A phenylalanine on a β-strand lies at the heart of this site, flanked by helices and a partly hydrophobic loop. The target is a manganese transport protein from Verrucomicrobiota, possibly a single domain of it. All structures and binding outcomes here are computed, and none is measured.

Target sequence: MYQKILVALDASASDQELLPAITQLATLMQSQLLLVHVADGWAARNFDQLKLAESEEMKQDLNYLETTAASLRSTSGLTVNIRLVLGEPPDQLLKVAAEENIDLIALASHGHRLIGDIIHGSTIDAVRHKATVPLFVVPPKRTP

Starting binder, a 71-residue minibinder: QEPLARFYDDDDDDDDPVIFVVVGPKNELSDEEFEKFAAAVAPAFATDDDFVVFSSVFGNSRFVFVRRRRR

Modelled complex:
């Protein structure tokens, strides 16, 4: 059903809840994963002018994606690819989804667990209005 | 009547993660395809058959929830 899933990672704690959930779904459906991180556009837009500092940040972002992909491949056997892009998250996620023929976009929520609060978060709200594929949203786990 | 509010509880830390599927206004997914996706999603997150799958419309979007039944 869903052959290729875009997984939006933001290199934060929310990835730890998103990755197990989407890996479980992808294993069931034998989907390919495309791990996408949208880098802070300010640093990336000035790459040639600030190349040493931006090079280290981009290396860290790429290393995170590579390490995460290698771990998923090893533990799940799935086909996992990565892509680092620059700019605003909603715009870049939609662009990559179109370019890569994505069937499903997987996102973590950073807001409260209430649906009304989640869908009015800036990234999910912008993406859901324009996406031509479903969004798979994993809200944060609540702990005592 | 308010399934979204009933789903949220600040002091309950033994809930399984809530998974949402959102189908926005530009998605041409048919009701049949939506139901097939919901049916596929539920087993992936059920470890003991004790889960609730329900759907709702919010604004211009359709939602499917999968959560573990609390009991």
């Amino acid at each position: 059903m869903y052959q290729k899933i875009l997984v939006a990672l933001d290199a934060s704690a929310s990835d730890q809840e998103l990755l197990p959930a989407i890996t479980q779904l992808a294993t069931l459906m034998q989907s390919q994963l495309l791990l996408v991180h949208v880098a802070d556009g300010w640093a990336a837009r000035n790459f040639d002018q600030l190349k040493l500092a931006e090079s280290e940040e981009m290396k860290q972002d790429l290393n995170y994606l590579e390490t995460t992909a290698a771990s998923l491949r090893s533990t799940s056997g799935l086909t996992v690819n990565i892509r680092l892009v620059l700019g605003e998250p909603p715009d870049q996620l939609l662009k990559v989804a179109a370019e890569e023929n994505i069937d499903l976009i997987a996102l973590a929520s950073h807001g409260h667990r209430l649906i009304g609060d989640i869908i009015h978060g800036s990234t999910i709200d912008a993406v859901r209005h324009k996406a031509t594929v479903p969004l798979f949203v994993v809200p944060p786990k609540r702990t005592p | 009547q308010e399934p979204l509010a009933r789903f949220y509880d600040d002091d309950d830390d033994d809930d399984d993660p809530v998974i949402f599927v959102v189908v926005g206004p530009k998605n041409e997914l048919s009701d049949e395809e939506f139901e097939k996706f919901a049916a596929a999603v539920a087993p992936a997150f059920a470890t003991d058959d004790d889960f609730v799958v329900f759907s709702s419309v919010f604004g211009n979007s359709r939602f499917v929830f999968v959560r573990r039944r609390r009991r």

The binder's first strand pairs with the target, its F20 and V22 making backbone hydrogen bonds to target V137 and L135. Binder I19 and F45 meet that phenylalanine, F136, while the binder's first helix rests against target L114 and I115. Each design adds mutations to the running best, initially the starting binder, and is compared with it.

## Design 1

Predicted binding to the target after V22->E is reduced. Binder V22 lies against target R128 while its backbone pairs with L135. Glutamate could complement the arginine, but it favors a strand less than valine does. The variant cannot be placed reliably on the target, so the cause stays open.

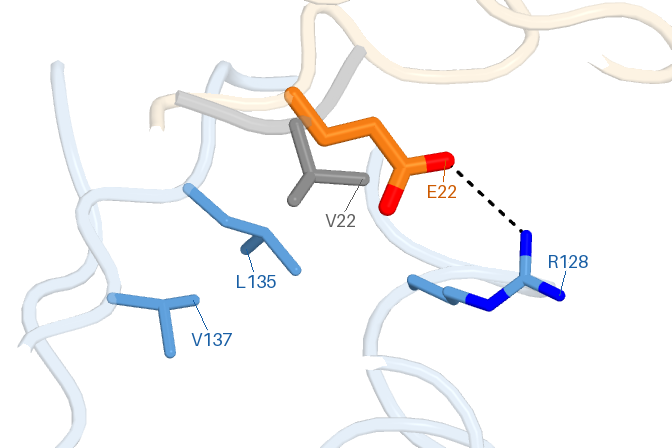
V22->E near target R128, L135 and V137, with the old side chain gray, the new one orange and target residues blue. In every panel, a dashed line is a polar contact in that particular model; the text goes by what most predictions agree on, which may be fewer bonds.

## Design 2

Consider K26->P/A44->K, which tends to worsen predicted binding. Binder K26, in a loop, touches target K130, and A44, in the second helix, hydrogen-bonds through its backbone to Q24. Proline constrains the loop, and lysine adds length and charge to the helix. No trustworthy complex emerges, and the two effects cannot be separated.

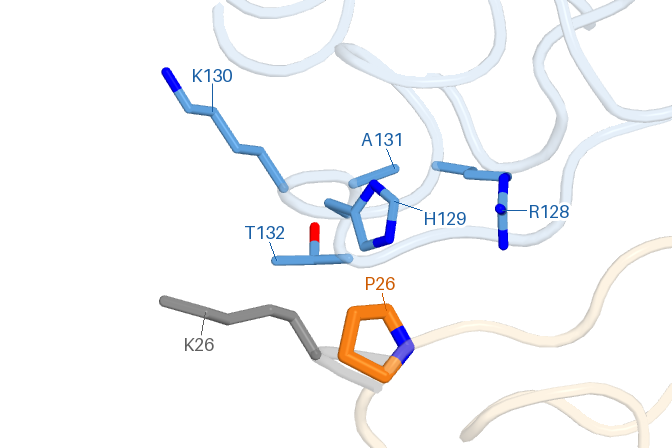
K26->P beside target H129, K130 and A131.

## Design 3

With K26->N, the binder is predicted to bind less avidly. Asparagine lacks the long aliphatic stem with which lysine can lie along target K130. That reach may matter, although the modelled placement is too uncertain to show it.

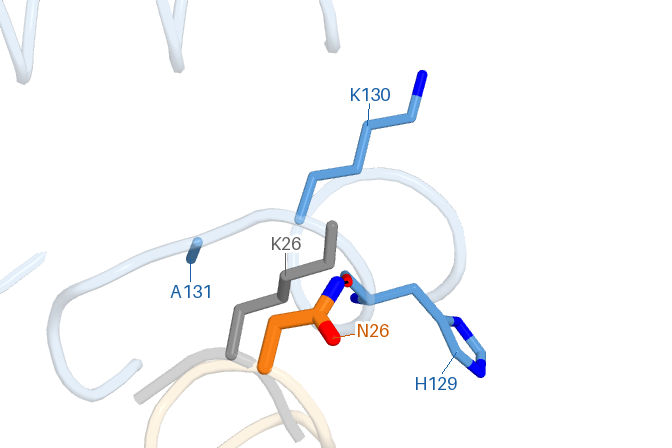
K26->N near target H129, K130 and A131.

## Design 4

In silico, I19->V should lower affinity for the target. Binder I19 extends from the pairing strand onto target F136. Valine keeps the branched, nonpolar character but is a carbon shorter. The complex is no longer predicted with confidence, suggesting that this contact needs the extra reach.

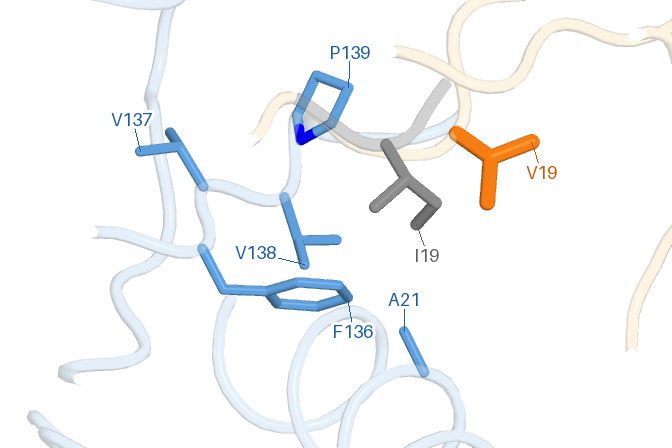
I19->V near target A21 and F136.

## Design 5

The computed annotation for P43->E is affinity-enhancing. The proline, in the binder's second helix, has no consistent partner, whereas the glutamate rests against target L28. Its methylene groups can cover part of the leucine, and removing proline may also steady the helix. This becomes the running best.

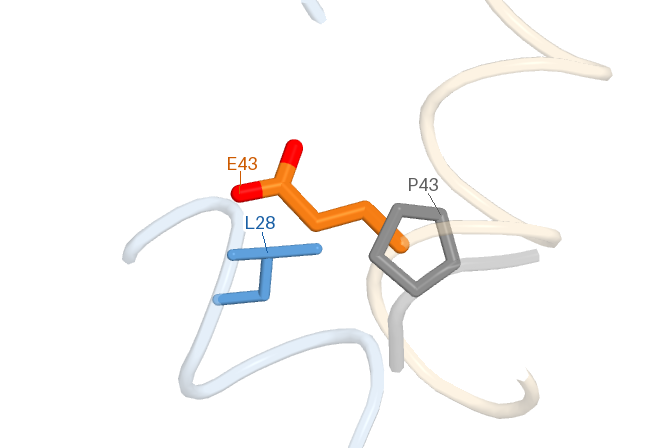
P43->E beside target L28.

## Design 6

Predicted binding after D16->N is improved. Binder D16, in an acidic loop, forms a salt bridge with target R142, while the neutral asparagine only brushes H112 and R142. The contacts do not explain why giving up a salt bridge helps. N16 is carried forward.

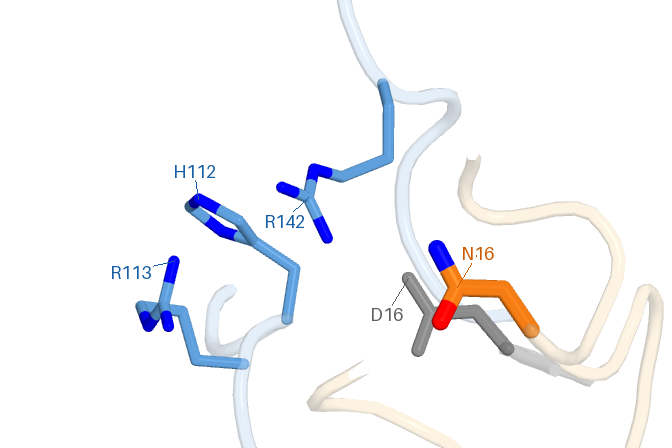
D16->N near target H112, R113 and R142.

## Design 7

Consider D12->P, which is expected to weaken binding. Binder D12 makes no lasting contact, and proline merely grazes target R142, while binder I19 gains a contact with A21. These changes offer no clear cause, though proline may restrict the acidic loop unfavorably. The running best stands.

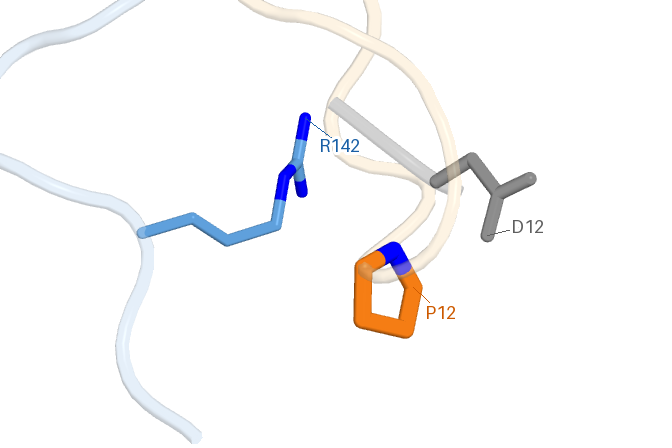
D12->P near target R142, with the old binder laid onto the new pose.

## Design 8

With D9->E/F45->Y, the modelled binder holds the target far less avidly. Binder position 9 loses a faint contact with target L114, and P17 gains one with I115. At position 45, tyrosine keeps phenylalanine's contacts with target A21, Q24 and F136 and hydrogen-bonds to the A21 backbone, but leaves L25. A hydroxyl may fit poorly in this largely nonpolar patch, though neither mutation is tested alone.

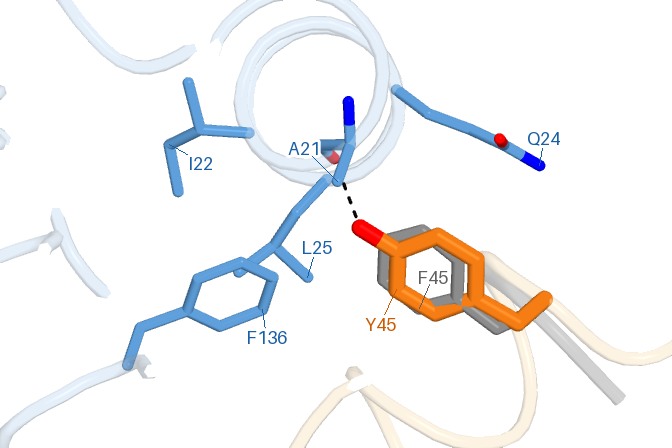
F45->Y among target A21, Q24, L25 and F136.

## Design 9

In silico, I19->Q should lower affinity sharply. A polar amide replaces the hydrocarbon against target F136, and no dependable binding geometry results. Together with the milder loss for valine, this suggests that binder position 19 needs both sufficient size and a nonpolar surface.

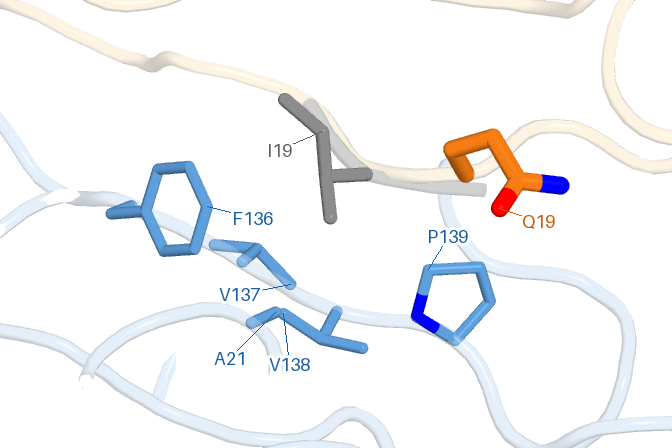
I19->Q near target A21, F136 and V138.

## Design 10

The predicted annotation for N16->E/F20->Y/V22->E/V64->I is affinity-enhancing. Binder E16 restores a salt bridge to target R142. Y20 retains the contacts with target V137 and P139 and exchanges I118 for L114. E22 forms a salt bridge with R128, both strand positions keep their backbone pairing, and position 64 remains away from the interface.

Elsewhere, binder K26 gains a hydrogen bond to the target H129 backbone, I19 reaches A21 and F37 reaches L25, while binder L4, P25 and F58 lose contacts. Charge pairing with the arginines plausibly helps, but no single mutation can take credit. V22->E alone is unfavorable in design 1, so its effect may depend on context. All four mutations join the running best.

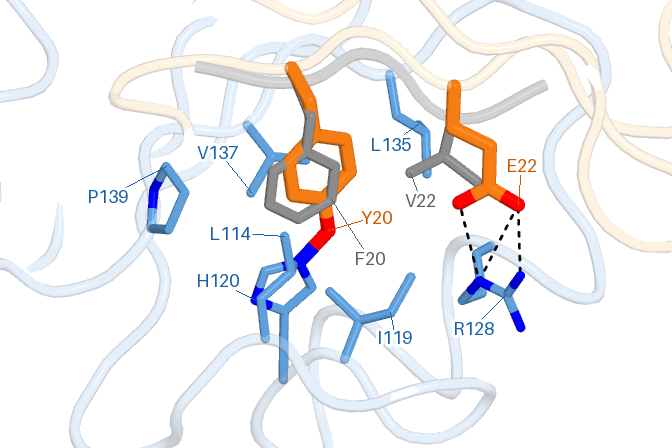
F20->Y and V22->E near target L114, R128, L135, V137 and P139.

## Design 11

Computed binding after D11->L/F37->M is improved. Binder D11 has no regular partner, whereas L11 hydrogen-bonds to target R142 through its backbone. In the second helix, F37 touches target Y2, L25, M29, L104 and P134, and the slimmer methionine keeps only Y2. Binder F45 also leaves L25.

At the binder's N-terminus, however, E2 gains a hydrogen bond to target H120 and a salt bridge to R128, and A5 meets I118. The binder may be settling differently, with these gains outweighing the lost hydrophobic contacts. Both mutations are kept, their separate contributions unknown.

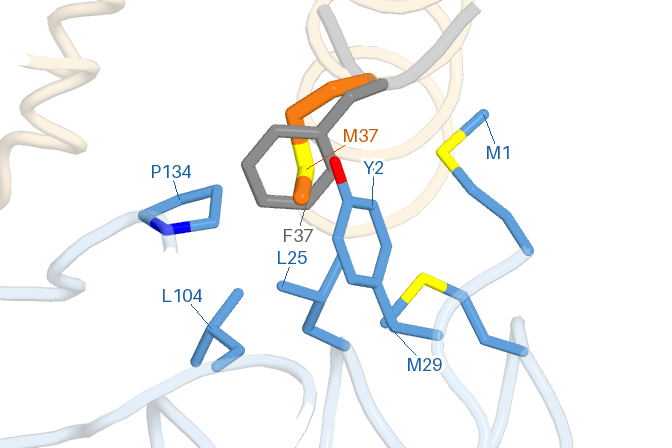
F37->M near target Y2, L25, M29, L104 and P134.

## Design 12

Consider G24->P, which tends to worsen modelled binding. The glycine, just past the pairing strand, has no stable contact, while proline lies against target T132, V133 and P134. Binder D13 also gains a contact with R142. Yet binder E2 loses its salt bridge to R128, A5 leaves I118 and Y8 leaves P139. A stiffer turn may shift the binder at the expense of its N-terminal contacts.

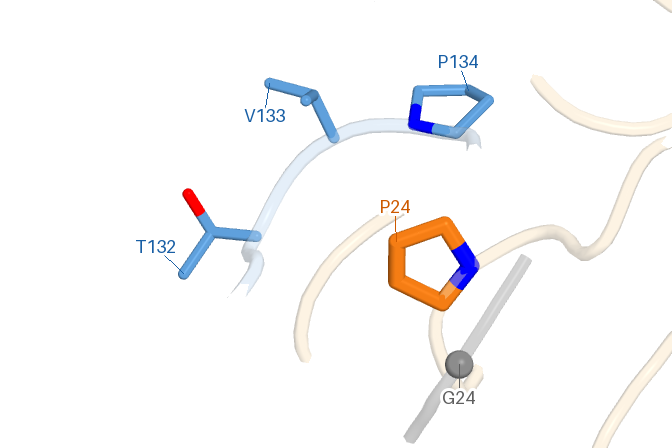
G24->P beside target T132, V133 and P134.

## Design 13

With N27->Y, the binder is predicted to bind much less avidly. The loop asparagine touches target T132 and V133. Tyrosine adds P134, and binder Y20 gains a hydrogen bond to R128, but E2 loses H120 and R128 and A5 loses I118. The bulky ring may improve local coverage while displacing the binder's N-terminal end.

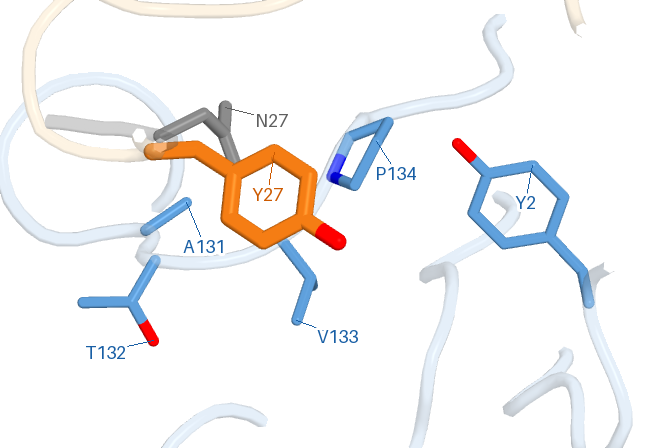
N27->Y beside target T132, V133 and P134.

## Design 14

In silico, D12->P/V23->F should lower affinity. Binder position 12 loses its slight contact with target R142, and phenylalanine at strand position 23 meets only P134, as valine does. Binder E2 again loses H120 and R128, and L4 leaves I119. D12->P is unfavorable alone in design 7, so the larger ring need not be responsible.

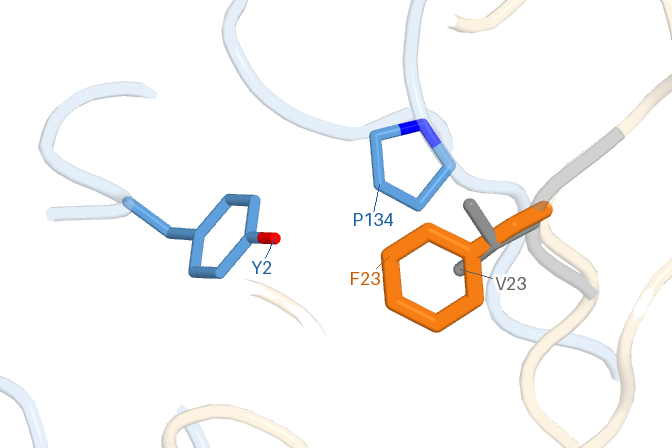
V23->F near target Y2 and P134.

## Design 15

The computed annotation for E16->D/V18->F/L29->M/A44->I is strongly affinity-reducing. Binder E16 forms salt bridges with target R113 and R142, and the shorter aspartate holds neither. F18 stays at the margin, like the valine it replaces, and M29 gains contact with target Y2 and P134. I44 adds L28 to the Q24 and L25 contacts but loses alanine's backbone hydrogen bond to Q24.

Binder Y8 and I19 pick up target I118 and V138, respectively, while E2 and A5 lose their partners. The added hydrophobic contact apparently fails to repay the lost polar interactions, though the cost cannot be assigned to one mutation.

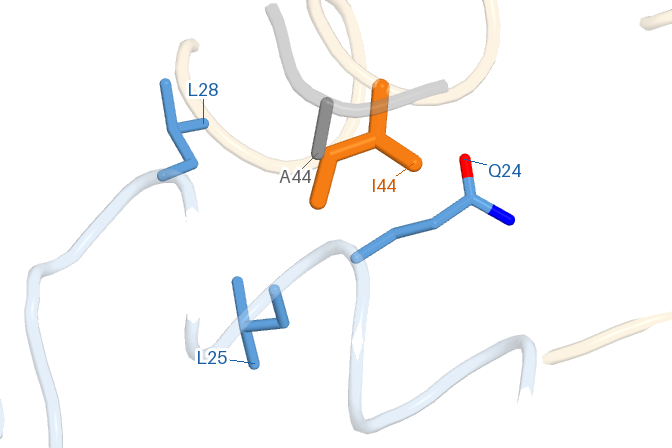
A44->I beside target Q24, L25 and L28.

## Design 16

Predicted binding after Q1->L/E22->R/K26->L/A44->Q is greatly reduced. Before mutation, binder Q1 skims target G116 and D117, E22 pairs with R128, K26 bonds to the H129 backbone, and A44 sits close against Q24 and L25. Arginine at 22 would face a like charge, leucine's side chain cannot hydrogen-bond, and glutamine may crowd the target helix. These explanations remain conjectures, because the variant has no reliable modelled position.

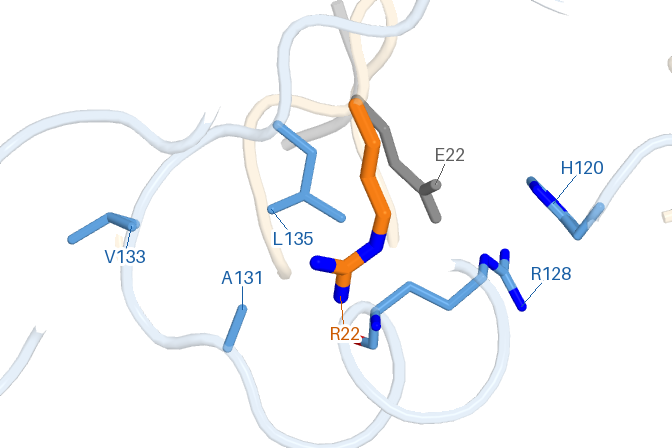
E22->R near target H120, R128 and L135, with the variant laid onto the earlier design's pose.

## Final design

Design 11 is the best overall, with a confidently modelled interface and far better predicted binding than the starting binder. It carries D11->L/D16->E/F20->Y/V22->E/F37->M/P43->E/V64->I.

Final sequence: QEPLARFYDDLDDDDEPVIYVEVGPKNELSDEEFEKMAAAVAEAFATDDDFVVFSSVFGNSRFIFVRRRRR

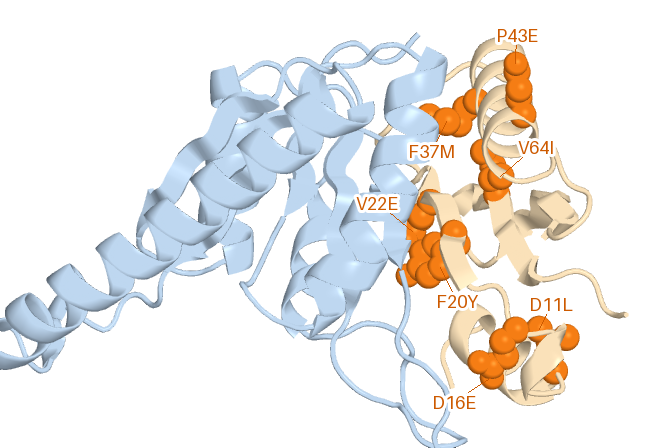
The final complex, with the target pale blue, the binder pale orange and side chains that differ from the start as orange spheres.

The predictions favor a binder strand whose positions 20 and 22 pair with target V137 and L135, with an aromatic side chain at 20 against P139. Target F136 is best served by isoleucine at binder position 19 and, less certainly, phenylalanine at 45. Along the target helix, the models favor glutamate over proline at 43 and, tentatively, a small alanine at 44. Lysine at 26 is preferred beside target H129 and K130.

Around this core, the best model sets binder E2 and E22 against target R128, and D9, D13 and E16 against the R113 and R142 pair. Acidity is not a universal gain, since asparagine outperforms aspartate at 16 and E22 succeeds only alongside other mutations.

The predictions disfavor a shorter or polar residue at 19, proline at 12 or 24, asparagine at 26 and tyrosine at 27. They also caution against added bulk that makes local contacts while pulling the binder's N-terminal end away from target I118, H120 and R128.